An arginine on a helix of the target, a DUF3168 domain-containing protein from Eubacteriales Family XIII. Incertae Sedis, meets both CDR3 loops of the starting antibody Fv. Heavy-chain leucines lie against it, and a light-chain aspartate pairs with its charge. All structures and binding outcomes here come from computation, not experiment.

Target: MRMEKRNGLGVIHVPNTLIARIIYRAMKIPECDEKIWPATPRGRQIGIVPGFNDSEFAMYISSKVDDEGGMYVEFSVIIRFGTSIRLLTKKLADNIAESMMDSFECGHLEMTINIAGVKSKRKAKRNIKVVHRYEKQFRTSN

Starting Fv: VH: QVQLQESGPGLVKPSQTLSLTCSFSGFSLRTSGNQFGWIRQPSGKGLEWLAHIHGNNVKYYNPSLKSRLTISKDTSKNQVSLKITSVTAADTAVYFCARSGILLLNVPSWGQGTLVTVSS VL: DIQMTQSTSSLSASVGDRVTITCRASQSVGLLLNWYQQKPGKAVKLLIYWKLPISSGVPSRFSGSGSGTDYTLTISSLQQEDFATYFCQQDELYFLTFGQGTKLEIK

A model of the two together, with the target as the first chain:
Amino acid sequence: MRMEKRNGLGVIHVPNTLIARIIYRAMKIPECDEKIWPATPRGRQIGIVPGFNDSEFAMYISSKVDDEGGMYVEFSVIIRFGTSIRLLTKKLADNIAESMMDSFECGHLEMTINIAGVKSKRKAKRNIKVVHRYEKQFRTSN
Amino acid sequence: QVQLQESGPGLVKPSQTLSLTCSFSGFSLRTSGNQFGWIRQPSGKGLEWLAHIHGNNVKYYNPSLKSRLTISKDTSKNQVSLKITSVTAADTAVYFCARSGILLLNVPSWGQGTLVTVSS
Amino acid sequence: DIQMTQSTSSLSASVGDRVTITCRASQSVGLLLNWYQQKPGKAVKLLIYWKLPISSGVPSRFSGSGSGTDYTLTISSLQQEDFATYFCQQDELYFLTFGQGTKLEIK
């Protein structure tokens, strides 16, 4: 699936491979690294090899833009056992939102993170959805 | 406004250690998740990325130069520093301080550069 | 490592010309190619973010295009202030890689 955005120069196509790379990079920040991994909706961990990660993970990302320019992104992850789901996904989502809202000039972003599994010495499947919503703050003229 | 200012020695003799400092104004290194680092440009040549340091002290180095590079930050002085050991004439370049976003995708902010010459 | 090659090191042009600067990656980089402008005595300026023009502070005459391994920066009508050196750049996980630069000079 491909998102399209307009700017002053015309229509900009936002491919899922770009979104996948942003998400993957956010998972590699120190606060998230080794705690969260890209996954299929059925709970299979997706590889971390650069380039390969973009293409395969992109196949499992759902993205759209509404009529008012709001962006909607859904993807799946595996998290490390013993990690707070809400705190970890909040940190991840905050980092993704900072990059995406500035890059794509969006005023609204909704991010649905499917917790498809939990990783310890063996993987276990889960089916938990966590939704994070972001609004760009507007500054009125003084 | 974020401003970046390089400070360096100007002239360094071969085999010595080159030390560079970048001073920041308009924001605090304590509060930012941004990454800060160094890029250099030998005369008449392209840009070469050297190193970046994340707000929580995680460091990234150019693999071809890693054994000679040390990046550090001092949040109390709002400064980021780079050391290059065992310099040669090949290290003669303009050195730029740089700020990148948290994901290290590009370099939106650059200093004006400081020339360092390695010569006997 | 991905290598970025700007095969033209210097290009002469006149005000009003349409100018195309090329950049080739040794491997496909998708949409993750950026462009920078460098003028003597000034800070380097980011022009194009992932082929997407930065709308604030970048004139509309600048545009990026390309895919796979081959990318271009186009200046549709060259202005006096556009004479500068232009660099392409891509990110890899943990790395930044730049092209050698293309100097745009007055004919």

That arginine is R25. Antibody residues are marked heavy or light, and unmarked residues belong to the target. Numbering runs sequentially along each chain. Each round edits the template, meaning the best design so far.

## Round 1

Heavy N34Y with light G30D leaves predicted binding about the same. Neither side chain at heavy 34 finds a steady partner, the new light aspartate only grazes R21, and heavy L105 comes off R25. Neither edit is kept.

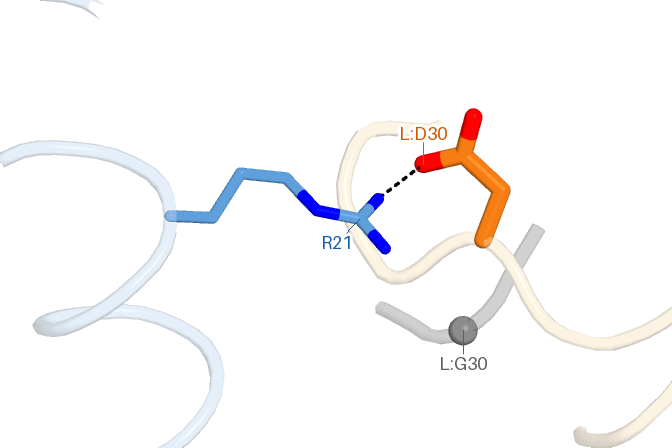
Light G30D near R21, with the old binder laid onto the new pose, the old side chain gray, the new one orange and the target blue. In every panel, a dashed line is a polar contact in that particular model; the description keeps to bonds found in a majority of the models.

## Round 2

Heavy N56S and heavy V107I score about level with the template and are dropped. Heavy N56 rests on P30 and hydrogen-bonds to E31, whereas the shorter serine hardly reaches them. Heavy 107 has no lasting contact either way.

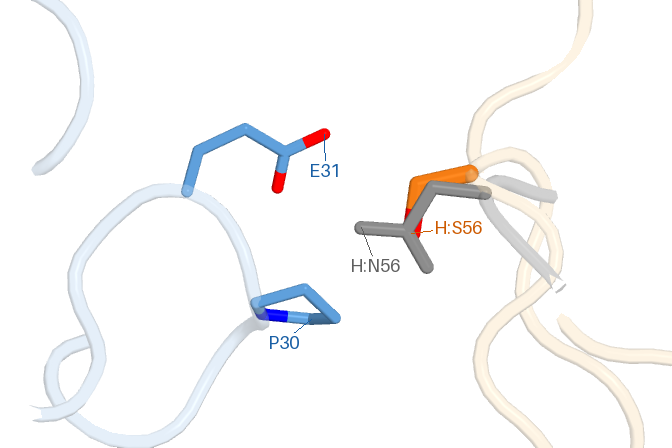
Heavy N56S beside P30 and E31.

## Round 3

Pairing heavy N56S with heavy G101R makes little difference to predicted affinity. The arginine adds a salt bridge to D102, and in a shifted pose CDR-H1 hydrogen-bonds to E98. CDR-H2, however, loses contacts with P30 and E31, so gains and losses may cancel. The template stands.

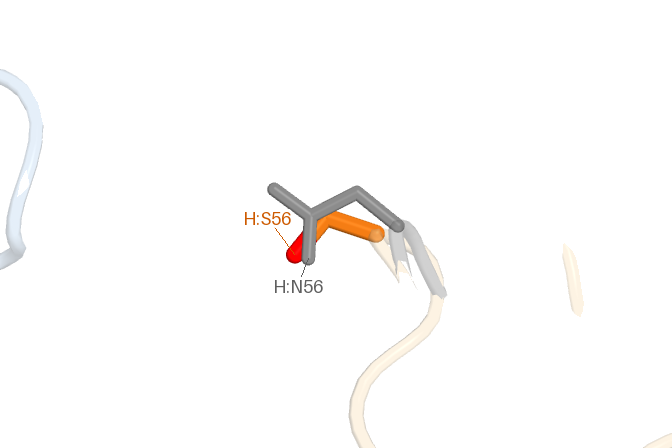
Heavy N56S, with the old binder laid onto the new pose.

## Round 4

Light L32D and light E92D are predicted to diminish binding and are discarded. In the template, light L32 lies against R21 and light E92 has a backbone hydrogen bond with R25. The variant cannot be placed reliably, so its contacts offer no explanation.

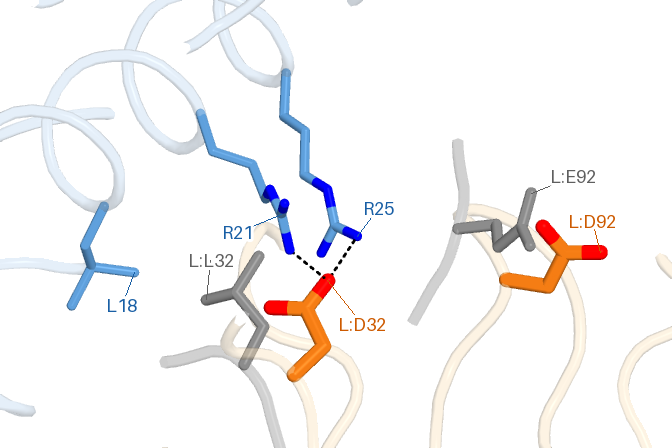
Light L32D and light E92D, with L18, R21 and R25.

## Round 5

With heavy N34Y, heavy G55S and heavy L103V, predicted affinity increases. The pose shifts, and the previously idle heavy 34 now lays a ring on E98 and S99 and hydrogen-bonds to D102. The smaller heavy V103 gives up S99, keeps I22, R25 and A26, and adds a backbone hydrogen bond with R25. Its neighbors heavy I102 and heavy L104 reach I29 and I22, respectively, while heavy 55 stays unengaged.

The same tyrosine finds no partner in round 1, so its contacts probably depend on the new pose. No edit can be credited alone, and all three enter the template.

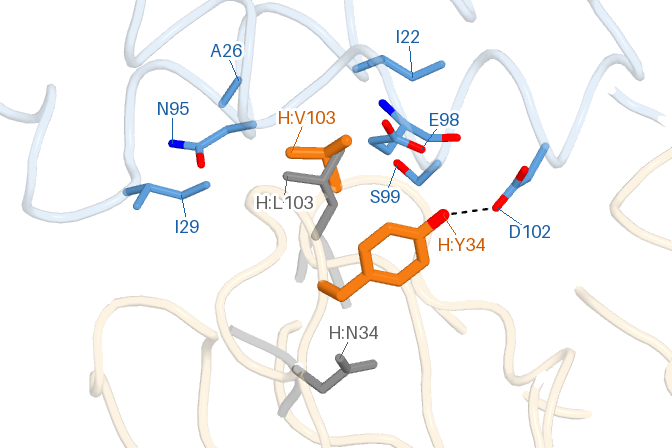
Heavy L103V and heavy N34Y among I22, A26, E98, S99 and D102.

## Round 6

Heavy N56S plus heavy V58H is predicted to stabilize the complex. Heavy 56 goes from resting against E31 to hydrogen-bonding with it. The histidine keeps the valine's contact with P30 and also bonds to E31. Since the serine brings no net gain in rounds 2 and 3, the benefit plausibly lies in the histidine or in paired donors around the carboxylate. Both edits carry forward.

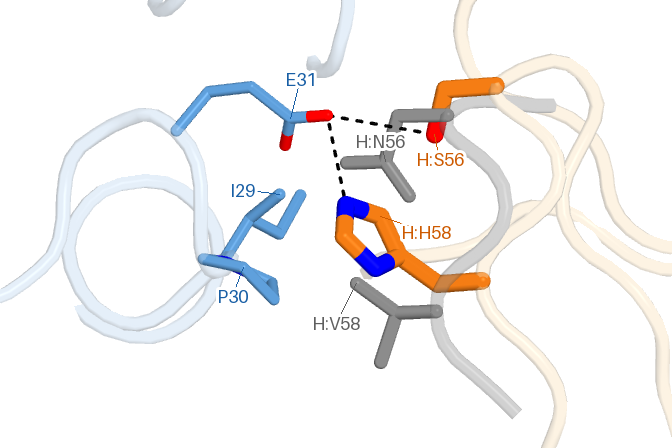
Heavy V58H and heavy N56S beside I29, P30 and E31.

## Round 7

Heavy I102R, light I54S and light E92D score far below the template. The arginine trades nonpolar contact with I29 for N95 and a salt bridge to E98. Light 54 loses S103, and light 92 its faint touch on R25. The pose moves and CDR-H2 loses its hydrogen bonds to E31, losses that apparently outweigh the new charge pair.

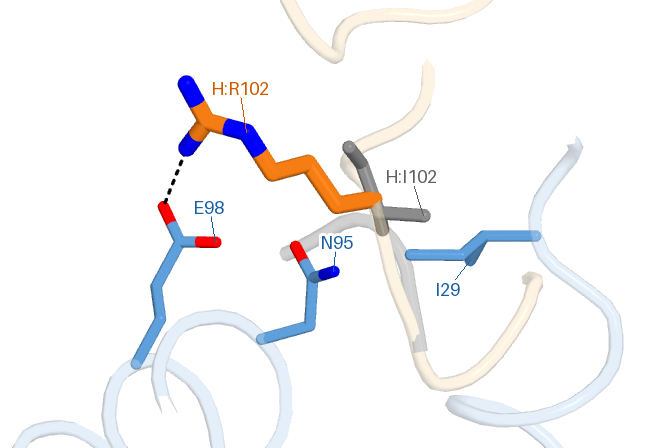
Heavy I102R with I29, N95 and E98.

## Round 8

Predicted binding is much weaker with heavy G33R and heavy S56G. Where glycine only skims the target, the arginine presses on D94 and E98, forming a salt bridge with D94. Heavy 56 loses the hydroxyl that bonds to E31, and in the shifted pose heavy H58 releases E31 too. Either edit could be responsible.

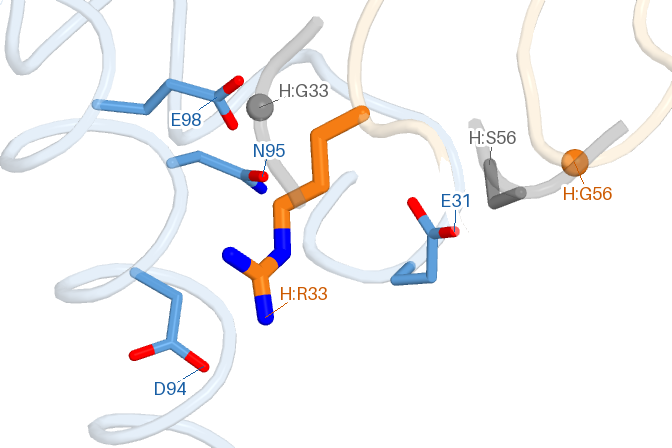
Heavy G33R and heavy S56G with E31, D94, N95 and E98.

## Round 9

After light L31I, light S55A and light Y94E, predicted affinity holds about steady. Light 31 moves from grazing T17 to resting on L18, and light 55 loses a marginal contact with L9. Light 94 gives up I29 and a hydrogen bond to the K28 backbone. The new nonpolar contact may offset these losses, and the template is unchanged.

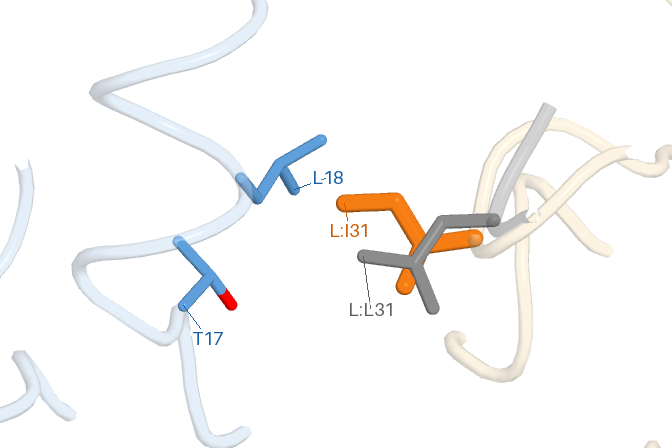
Light L31I beside T17 and L18.

## Round 10

With heavy G33F alone, predicted affinity decreases. The ring covers D94, N95 and E98, much more than glycine reaches, but the pose shifts. Heavy T31 and heavy Y34 leave E98, and heavy S56 loses its bond to E31. Bulk here seems to push the antibody out of a better arrangement, so glycine stays.

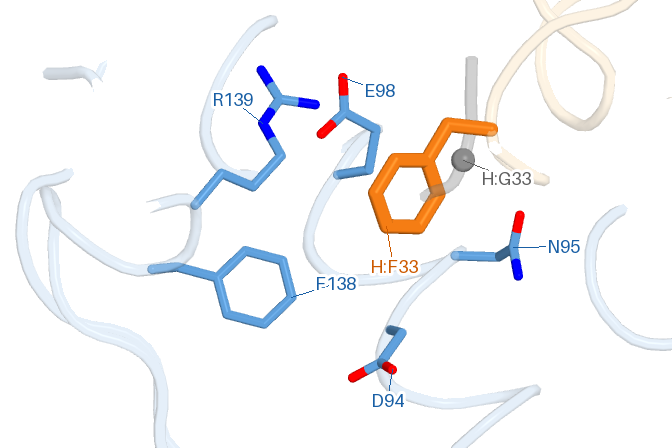
Heavy G33F with D94, N95 and E98.

## Round 11

Heavy G33N, heavy Y34W and light L32D are predicted to destabilize the complex greatly. The asparagine makes only glancing contact, and the tryptophan loses the tyrosine's hold on E98 and S99. The hydrogen bonds to E31 vanish as well. Light D32 turns faint contacts with R21 and R25 into salt bridges, which evidently cannot rescue the combination.

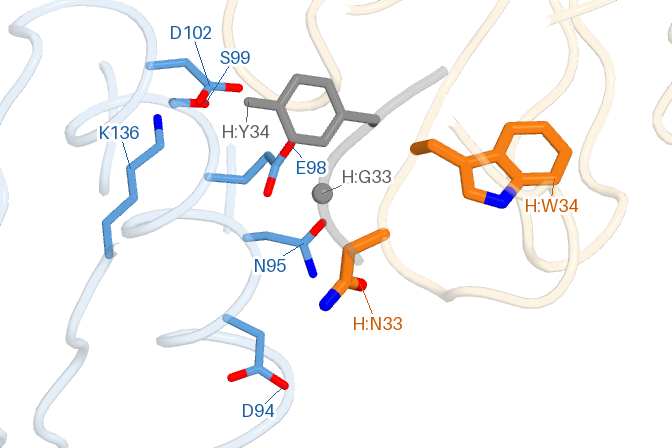
Heavy G33N and heavy Y34W with D94, N95, E98, S99 and D102.

## Round 12

Heavy R99Y with light W50R scores far below the template. Heavy R99 has no steady target contact, while light W50 lies across L18, R21 and R25. Replacing that ring with a positive charge beside arginines could be repulsive, but no trustworthy pose is available to check this.

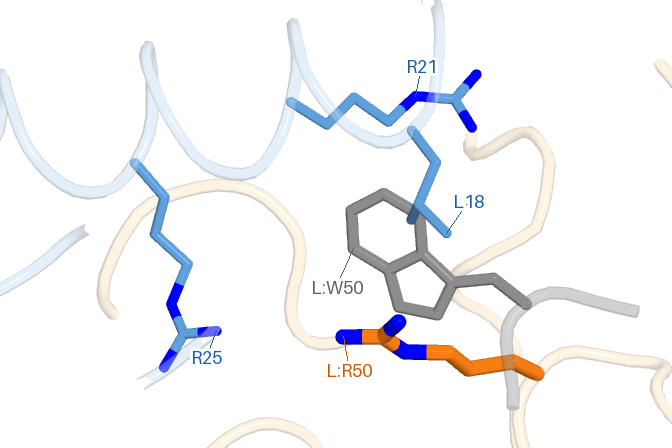
Light W50R with L18, R21 and R25.

## Round 13

Predicted binding is weaker for heavy Y60I, heavy I102F and light D91Q. Heavy 60 loses only a slight touch on P30, and heavy 102 still meets I29. Neutral light Q91, however, forfeits the salt bridge and backbone hydrogen bond with R25. That is a likely cost, although heavy H58 also loses its E31 bond and light W50 leaves R21 and R25.

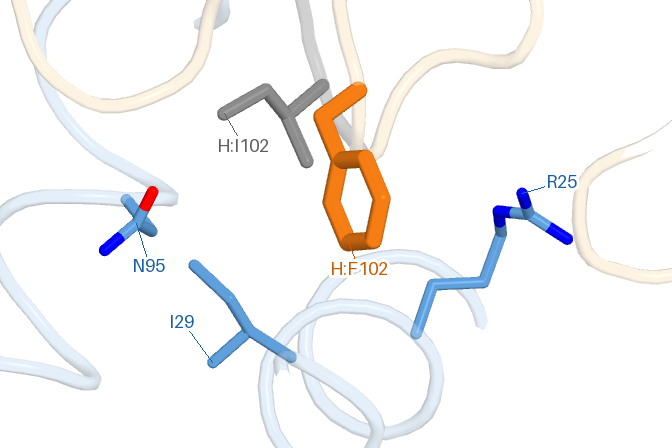
Heavy I102F with R25, I29 and N95.

## Round 14

Heavy H58K, light Y49F and light S56N are predicted to diminish binding sharply. As the pose shifts, light 49 moves from the edge of L18 onto S103 and F104, and light 56 gains a backbone hydrogen bond with E105. The lysine keeps P30 but, despite its charge, does not pair with E31, and heavy S56 loses its bond there too. Geometry may matter more than charge at E31.

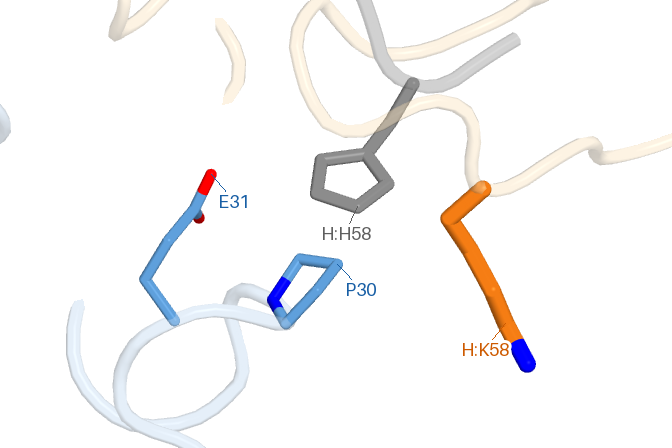
Heavy H58K beside P30 and E31.

## Round 15

With heavy Y34D, heavy Y60G and light Y94R, predicted affinity decreases steeply. The edits remove tyrosines that respectively cover E98 and S99, skim P30, and engage K28 and I29. An aspartate near acidic E98 and D102 may be repelled, but without a dependable pose this is conjecture. The round 6 design remains the template.

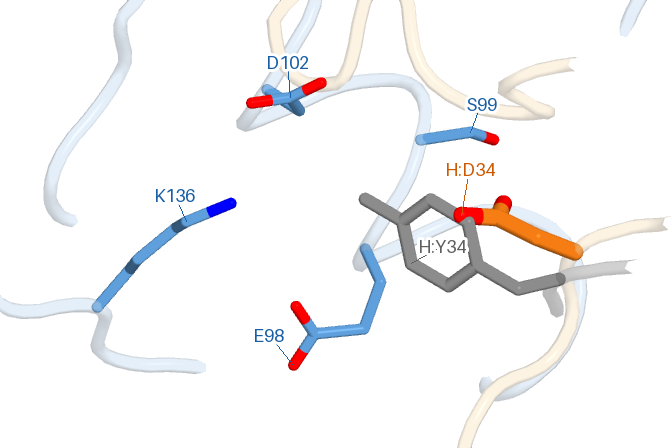
Heavy Y34D laid onto the earlier design's pose, with E98, S99, D102 and K136.

## Round 16

Heavy L105G is predicted to boost binding and is kept. The leucine leans on R25, whereas glycine scarcely meets it, and light W50 moves from R21 and R25 to P15. Removing the side chain may let nearby loops settle, but the contacts alone do not explain the gain.

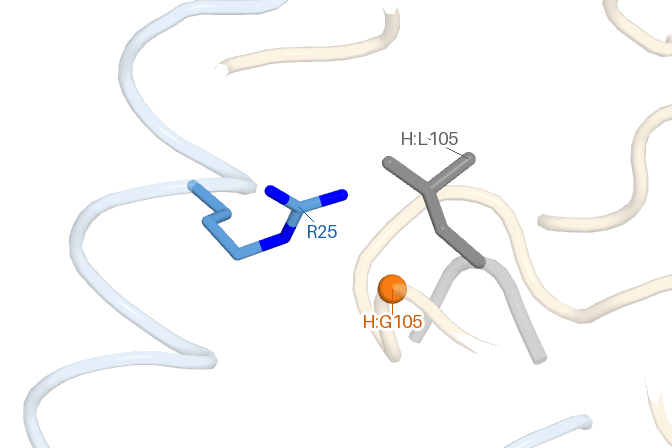
Heavy L105G beside R25.

## The resulting design

The round 16 design is the best overall, with predicted binding far stronger than at the start. Its heavy chain carries N34Y, G55S, N56S, V58H, L103V and L105G, and its light chain is unchanged.

Final Fv: VH: QVQLQESGPGLVKPSQTLSLTCSFSGFSLRTSGYQFGWIRQPSGKGLEWLAHIHSSNHKYYNPSLKSRLTISKDTSKNQVSLKITSVTAADTAVYFCARSGIVLGNVPSWGQGTLVTVSS VL: DIQMTQSTSSLSASVGDRVTITCRASQSVGLLLNWYQQKPGKAVKLLIYWKLPISSGVPSRFSGSGSGTDYTLTISSLQQEDFATYFCQQDELYFLTFGQGTKLEIK

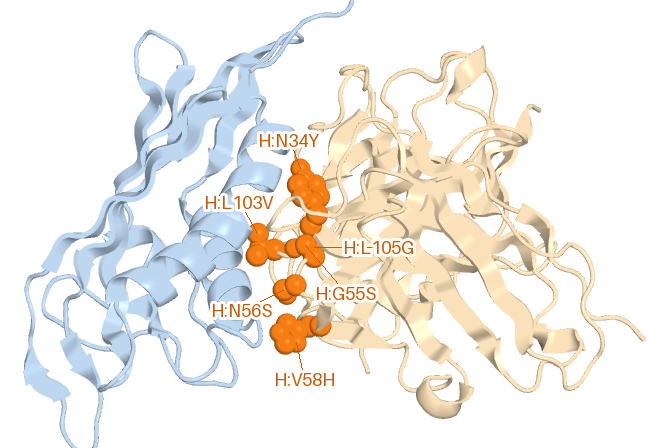
The final complex, with the target pale blue, the binder pale orange and side chains that differ from the start as orange spheres.

## What this target wants

The predictions favor an acidic partner for R25 at light 91, alongside aliphatic CDR-H3 side chains: heavy V103 against I22, R25, A26 and I96, and heavy L104 against I22 and S99. Glycine is preferred to leucine at heavy 105. The best designs also place a tyrosine at heavy 34 over E98 and S99, and hydrogen-bond donors, heavy S56 and heavy H58, at E31. Nonpolar residues in and beside CDR-L2 cover I12, P15, L18 and F104.

The predictions argue against bulk at heavy 33 and, less directly because the edits come in groups, against replacing heavy Y34, light W50 or light D91, or putting aspartate at light 32. Avoid trading established contacts for new salt bridges, and watch E31 especially: every variant with a reliable pose that scores below its template loses hydrogen bonding there.